# Shaping a minibinder for an IS200-like transposase domain

The target is a transposase IS200-like domain-containing protein from Bacteroidota, and the sequence used here may be one domain of it.

Target sequence: MSRKYKFHNPDGTYFVTFAVNGWVDVFTTNQYKDILIDNLAYCCQNKGLEIFAWCIMTNHVHFIARATGQESFSDILRDFKKFTSKAVTKAIQENDRESRKEWLLEQFATENGYRFWRPDNKPIEVWSNKVIQQKLNYIQCNPVKAGLVLRPEDYVYSSALSYSGQTGLLEITLLS

The site combines strand residues with surrounding loops and helices. A 77-residue minibinder meets it mainly through its third and fourth helices and its N-terminal loop.

Starting binder: QSFPFQIGGGKSDEALKKVVKEHLKDATSPEIRKPLEELYSALEKKAPKKEIRKKWIALADLAFEQGNADLIDDLTN

Co-folded model of the target and the binder:
């Protein structure tokens, strides 16, 4: 059984990062990012996930979230990682337009299937609205720092649209 | 299509050296300092791209395991 970082406060708010195994730039393709969006939305609608901020970069994802329902935050994240690992690898296998297909699948292949996500992430509990707002701004500025866009709100695969007063790809809880 | 991804999120070796050098200023544990120094040294001596990529991945993996989002993003942005 793999070792996981324990969530010290089950009701706490956490800054979380998921990274693609080998740091492969899978999320240059919108189809694969949309799988993550659909599954985050599912977790919000059905598992009590509450998202305050998020950003999908080319090989990793940041978000600030908590669990509000019956499922623990740890279980929500475990299930999300398991499902999206299968869904993204299947989408790669089935994408006839994916020029990197053979190489991508080789990077993720294991004896028993595929390992898409890097294990052993370390969620960071965020204790105050000030710290959460600092992390939120940090997350939403990443696409600018990466040179993907000139302004945070120009990047549709983050919560920056929601905080600018526009409709984003995910329904989130705005911090005031 | 050729090999589809770039070391350091497309940074030049000089830009990556600057990132590594800035993080060395704050590195207090041998666990993170050594991989930072190894990548810096490989960049300084203009090691083969394969060697630089291997050291870059090792550093990024360690930053991820430590929850060091700043280093992750500096390496990948």
């Amino acid at each position: 059984m793999s070792r996981k970082y324990k969530f010290h406060n089950p009701d706490g708010t956490y800054f979380v990062t998921f990274a693609v195994n080998g740091w492969v730039d899978v999320f240059t393709t919108n189809q694969y990012k949309d799988i993550l969006i659909d599954n985050l939305a599912y977790c919000c609608q059905n598992k009590g996930l509450e998202i305050f901020a998020w950003c999908i970069m080319t090989n990793h994802v940041h978000f600030i979230a908590r669990a509000t329902g019956q499922e623990s935050f740890s279980d929500i994240l475990r299930d999300f990682k398991k499902f999206t690992s299968k869904a993204v690898t299947k989408a790669i296998q089935e994408n006839d337009r994916e020029s990197r297909k053979e190489w991508l699948l080789e990077q993720f292949a294991t004896e028993n299937g595929y390992r898409f996500w890097r294990p052993d992430n370390k969620p960071i509990e965020v204790w105050s609205n000030k710290v959460i707002q600092q992390k939120l701004n940090y997350i939403q500025c990443n696409p600018v720092k990466a040179g993907l866009v000139l302004r945070p709100e120009d990047y549709v695969y983050s919560s920056a649209l929601s905080y600018s007063g526009q409709t984003g790809l995910l329904e989130i809880t705005l911090l005031s | 299509q050729s090999f589809p991804f770039q070391i350091g999120g497309g940074k030049s070796d000089e830009a990556l050296k600057k990132v590594v050098k800035e993080h060395l200023k704050d590195a207090t544990s041998p666990e993170i300092r050594k991989p930072l120094e190894e990548l810096y040294s490989a960049l300084e001596k203009k090691a083969p791209k394969k060697e630089i990529r291997k050291k870059w991945i090792a550093l990024a993996d360690l930053a991820f395991e430590q929850g060091n989002a700043d280093l992750i993003d500096d390496l990948t942005n």

On the target, the strands supply F15, T17, A19, H60 and H62. Loops contribute W23, N59 and the charged trio R118, D120 and K122, while helices add R100, W103, Y138 and N142.

All structures here are computed, so every effect on binding is a prediction rather than a measurement. Each candidate is made by mutating the current lead, the best binder so far, and is compared with it.

## P4E + D61I

Binder P4, in the N-terminal loop, rests against target R100 and W103. Binder D61, on helix 3, hydrogen-bonds to target W23 and forms a salt bridge with target R118.

The candidate scores far below the starting design, which remains the current lead. No reliable bound arrangement emerges. Isoleucine can make neither of the aspartate's polar interactions, a plausible cause, although the two mutations are not separated here.

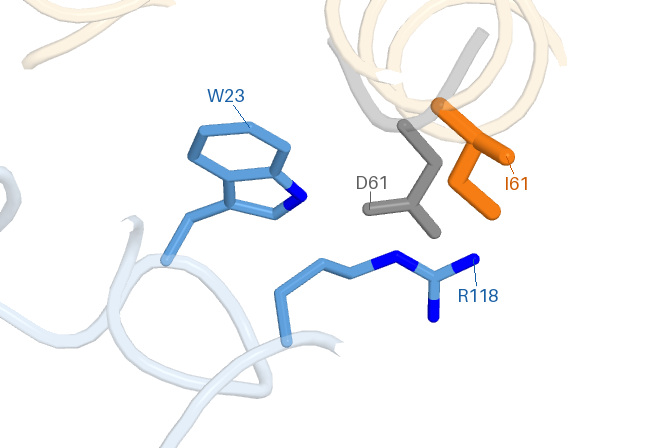
D61I beside target W23 and R118, with the old side chain in gray, the new one in orange and target residues in blue. Dashes in these pictures mark polar contacts in a single prediction; the text goes by what most predictions agree on, which may be fewer bonds.

## I7V + A60M

Binder I7 is a loop residue with no consistent partner on the target. A60, on binder helix 3, touches target W23.

This pair scores above the current lead and is carried forward. V7 makes no lasting contact, while M60 lies against W23. Binder T76 trades its packing with target W23 and H60 for a hydrogen bond to target N59, and binder F64 loses touch with target F18. The long, flexible methionine probably covers the tryptophan ring better than a methyl group can, but a contribution from V7 cannot be excluded.

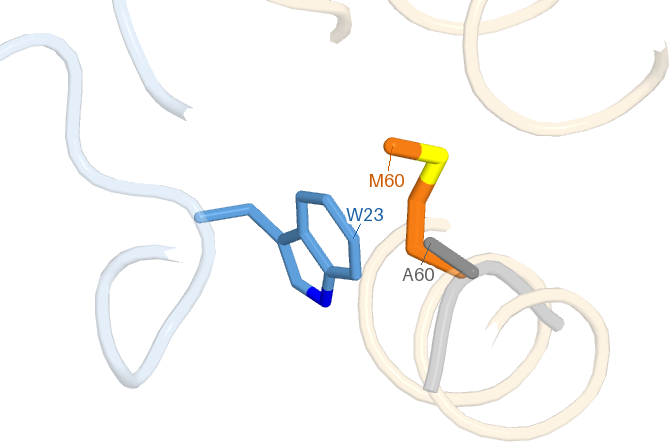
A60M next to target W23.

## D61E + F64Q

Binder D61 links target W23 and R118. One helical turn away, binder F64 nestles among target T17, A19, W23, R118 and D120.

The result scores below the current lead. E61 keeps the salt bridge but loses the hydrogen bond to W23. Q64 touches W23 and hydrogen-bonds to the backbone of D120, giving up the ring's other packing, and binder E65 loses its salt bridge to R118. Either the longer acid or the loss of hydrophobic surface could be responsible.

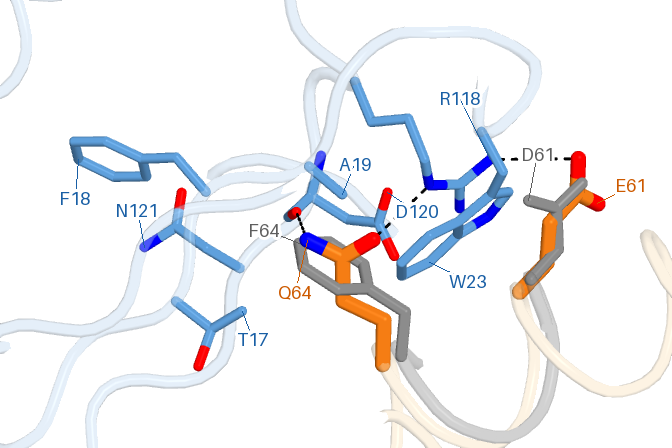
F64Q and D61E among target T17, A19, W23, R118 and D120.

## F64R + D70P

Binder F64 fills the space between the target's T17 and A19 and its nearby loops. D70, on binder helix 4, lies against target Y138 and hydrogen-bonds to it.

Together the mutations score far below the current lead. R64 hydrogen-bonds to the backbone of target T17, P119 and D120, but brings its positive charge near target K81. P70 touches Y138 without the hydrogen bond, and binder D61 and E65 each lose an interaction with target R118. The new bonds probably fail to repay the cost of burying a charge, and proline may also disturb the helix.

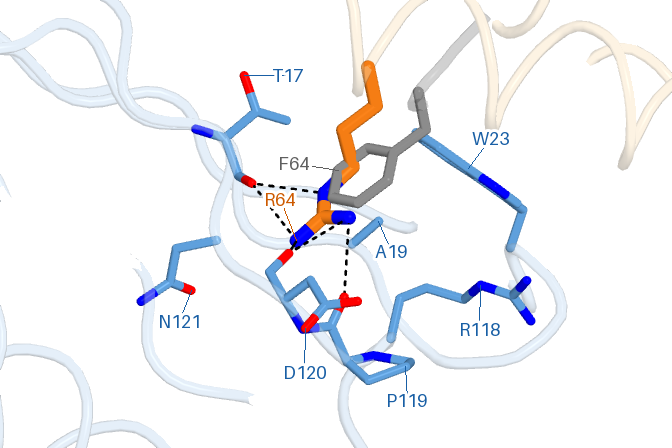
F64R with target T17, W23, R118, P119 and D120.

## G67Q

Binder G67, in the loop between helices 3 and 4, only grazes target I124.

Glutamine here scores about level with the current lead and is not kept. It lies along target K122 and I124 and hydrogen-bonds to the K122 backbone. The contacts do not explain why these additions bring no gain.

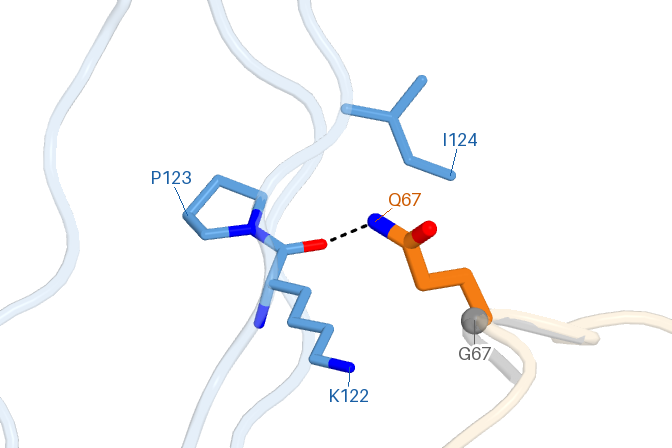
G67Q near target K122, P123 and I124.

## M60R

Binder M60 presents an uncharged, flexible side chain to target W23.

With arginine in its place, the candidate scores far below the current lead. R60 still reaches W23, but binder T76 loses its hydrogen bond to target N59. As the only mutation, M60R accounts for the drop. Although arginine often stacks well on tryptophan, this spot likely cannot compensate for stripping water from a charged group.

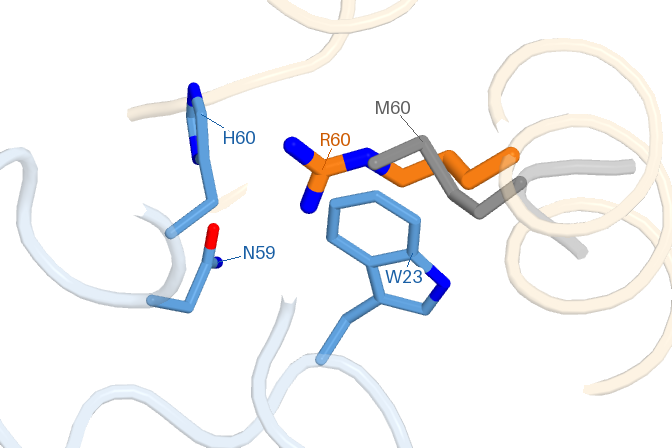
M60R with target W23, N59 and H60.

## M60Y + E65Y

Binder M60 leans on target W23. E65, further along binder helix 3, forms salt bridges with target R118 and K122 but also sits near the negative charge of target D120.

The double tyrosine candidate scores far below the current lead, and its position on the target is too uncertain to assign contacts. A rigid ring may fit poorly where methionine can bend, though the second tyrosine could share the blame.

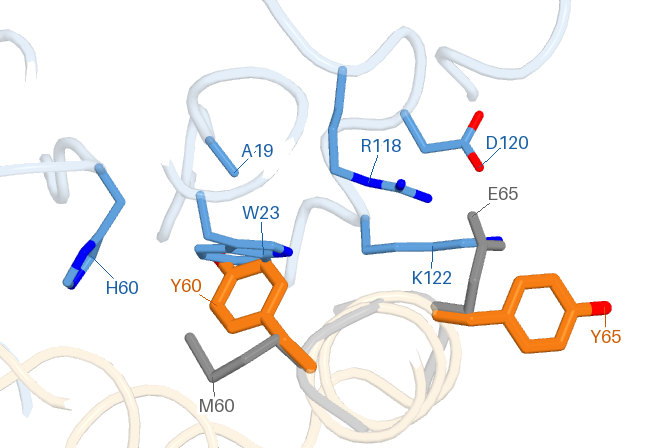
E65Y and M60Y, overlaid on the earlier design's pose, with target W23, H60, R118, D120 and K122.

## E65K

This mutation reverses the charge of binder E65, which pairs with target R118 and K122 while lying close to target D120.

Lysine scores above the current lead and is adopted. K65 settles against D120, and binder F64 regains contact with target F18. The gain comes despite the loss of both salt bridges, which suggests that relieving repulsion from D120 matters more. A charged residue has to be judged against all its neighbors, including those that repel it.

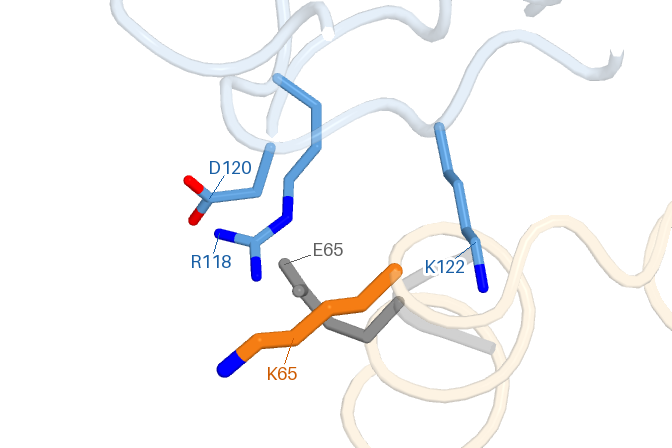
E65K among target R118, D120 and K122.

## Q66E

Binder Q66, at the end of helix 3, makes only glancing contact with target K122.

The candidate scores about the same as the current lead, so glutamine stays. E66 also just brushes K122, and no salt bridge appears. Opposite charges so loosely associated are probably screened by water.

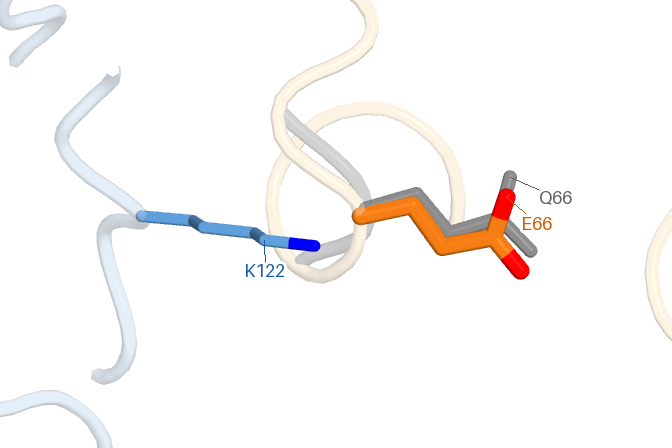
Q66E beside target K122.

## D61L + D70T

Binder D61 holds its hydrogen bond to target W23 and its salt bridge to target R118. Binder D70 has only marginal contact with target Y138 in the current lead.

Replacing both acids gives a candidate that scores far below the current lead, with no dependable placement on the target. Leucine resembles aspartate in shape but lacks its charge and hydrogen-bond acceptors. Position 61 has more interactions to lose and is therefore the likelier cause.

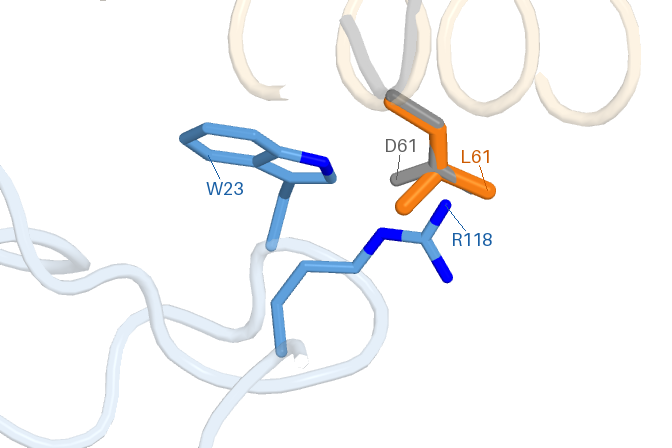
D61L, superimposed on the earlier design's pose, with target W23 and R118.

## P35A + F64L

P35, in binder helix 2, has no persistent contact with the target. Binder F64 is surrounded by target T17, F18, A19, W23, R118, D120 and N121.

This candidate scores above the current lead, and both mutations are retained. L64 keeps all those neighbors except F18 and D120, and its backbone hydrogen-bonds to that of target K122. Binder I57 also gains contact with target G22. Leucine may let the helix seat more closely while keeping the pocket filled with a nonpolar group, and alanine may steady helix 2. Neither mutation can be credited alone.

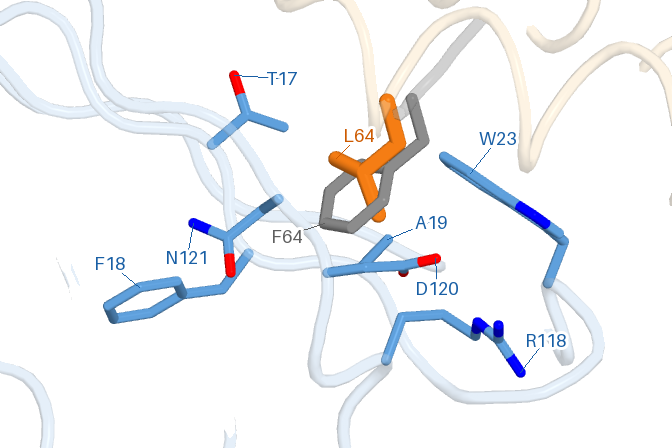
F64L within target T17, F18, A19, W23, R118, D120 and N121.

## F3P

Binder F3, near the N-terminus, skims target R100.

Proline scores on a par with the current lead and is not carried forward. P3 has no regular partner on the target, so the aromatic ring was apparently contributing little.

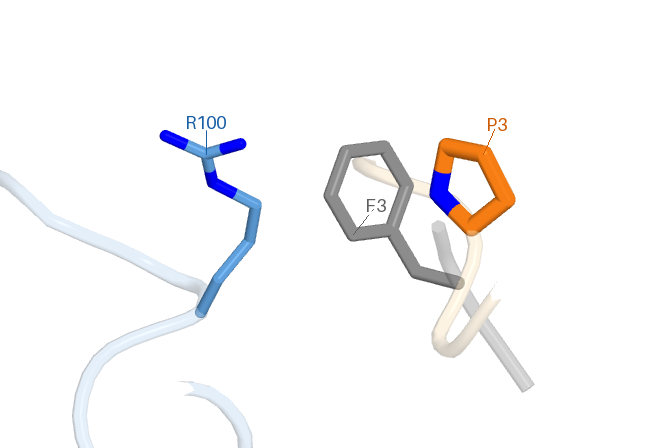
F3P near target R100.

## Q6Y

Binder Q6, in the same loop, lightly touches target D25.

The candidate scores roughly even with the current lead, which stays in place. Y6 lies against D25 and makes a backbone hydrogen bond to it, while binder R53 gains a hydrogen bond to the backbone of target G22. Contacts made by a flexible loop may return little more than the cost of ordering it.

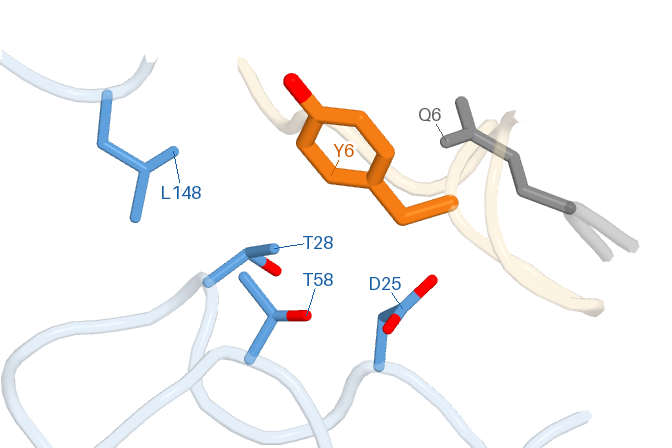
Q6Y with target D25, T28, T58 and L148.

## F3P + P4E

Binder F3 has slight contact with target R100, and binder P4 rests on target W103.

The pair scores about level with the current lead and is set aside. P3 now takes over the contact with W103, while E4 finds no steady partner. The loop seems able to shift and offer whichever proline is available. Tolerance of P4E here also points toward D61I as the cause of the drop with P4E + D61I, although the surrounding sequence differs.

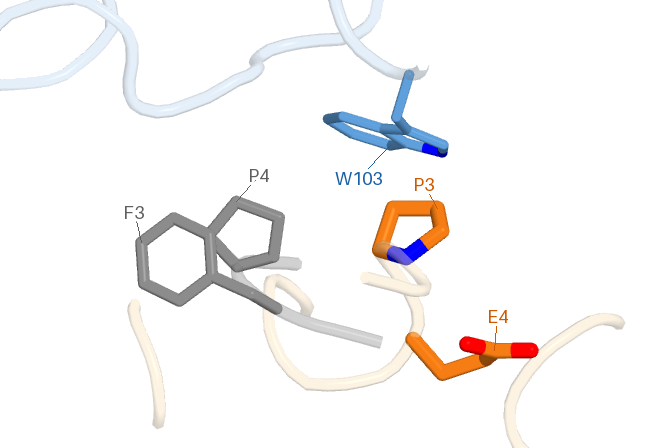
P4E and F3P beside target W103, with the old binder overlaid on the new pose.

## D61L + D70A

Binder D61 engages both target W23 and R118, while binder D70 lies against target Y138.

This combination scores far below the current lead and yields no trustworthy model of the complex. Alanine generally suits helices, so suspicion again falls on the missing carboxylate at position 61. Both D61L candidates also remove D70, however, so that residue may matter too.

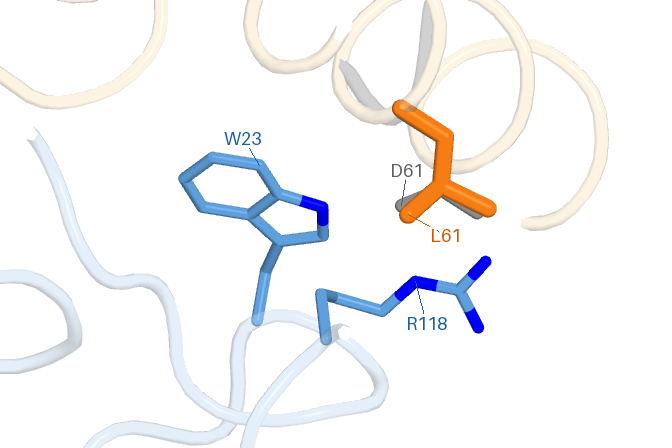
D61L, placed on the earlier design's pose, beside target W23 and R118.

## M60I + L64R

Binder M60 and L64 both touch target W23, and L64 also contacts target T17, A19, R118 and N121.

The candidate scores far below the current lead, and no well-defined binding arrangement is predicted. Arginine again puts a charge where nonpolar residues have fared best. Isoleucine, branched close to the backbone, may also lack methionine's reach.

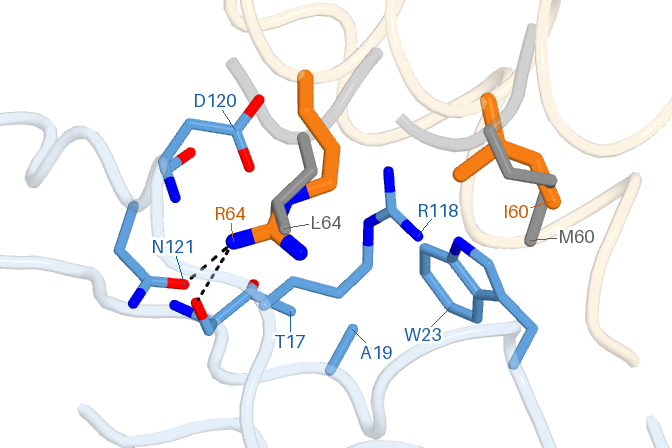
L64R and M60I among target T17, A19, W23, R118 and N121.

## P4I + M60W

Each of these binder residues meets a target tryptophan: P4 touches W103, and M60 touches W23.

With both replaced, the design scores far below the current lead and cannot be placed on the target with confidence. Because position 4 has already tolerated a substitution, crowding by the large ring at position 60 is the more plausible explanation.

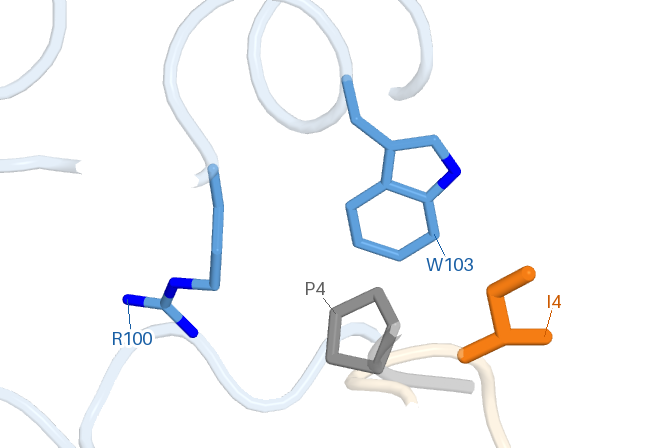
P4I near target R100 and W103.

## The final design: I7V + P35A + A60M + F64L + E65K

The best design overall is the one produced by P35A + F64L, which also inherits I7V + A60M and E65K. It scores far above the starting binder, and its interface is predicted with confidence.

Final binder: QSFPFQVGGGKSDEALKKVVKEHLKDATSPEIRKALEELYSALEKKAPKKEIRKKWIALMDLALKQGNADLIDDLTN

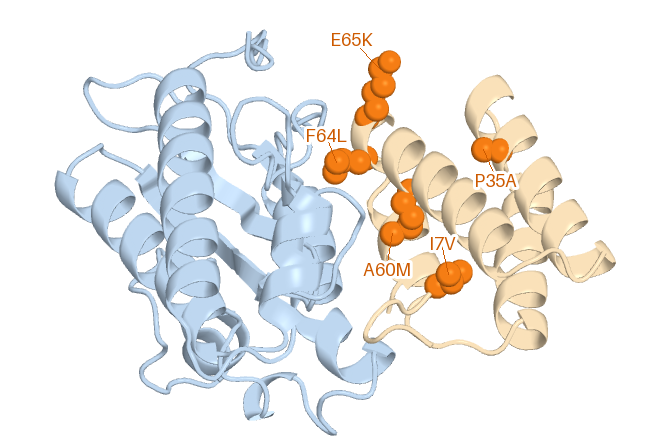
The whole final complex, with the target in pale blue, the binder in pale orange and side chains that differ from the start as orange spheres.

## What this target wants from a binder

The predictions favor a nonpolar cluster around target W23, built from binder W56, M60, L64 and I72. Position 60 does best with flexible, uncharged methionine. Arginine is harmful there by itself, and candidates bearing aromatic rings or isoleucine also fare poorly, though always alongside another mutation. Position 64 suits leucine or phenylalanine, whereas every candidate with glutamine or arginine there loses ground.

Beside this cluster, the models favor aspartate at binder position 61, where one short side chain serves both target W23 and R118. Every replacement, each made as part of a pair, scores lower. At position 65, next to target D120, lysine is preferred to glutamate.

Binder helix 4 completes the modeled interface. Its D73 hydrogen-bonds to target H60, H62, Y138 and N142, its A69 meets target F15 and Y138, and its T76 hydrogen-bonds to target N59. These binder positions, like W56 and I72, are never mutated, so their importance is inferred from structure alone.

Extra contacts from binder loop positions 6 and 67 bring no clear predicted benefit. The predictions instead favor preserving the fit around target W23, and avoiding positive charge at binder positions 60 and 64, bulky rings at 60 and hydrophobic replacements for D61.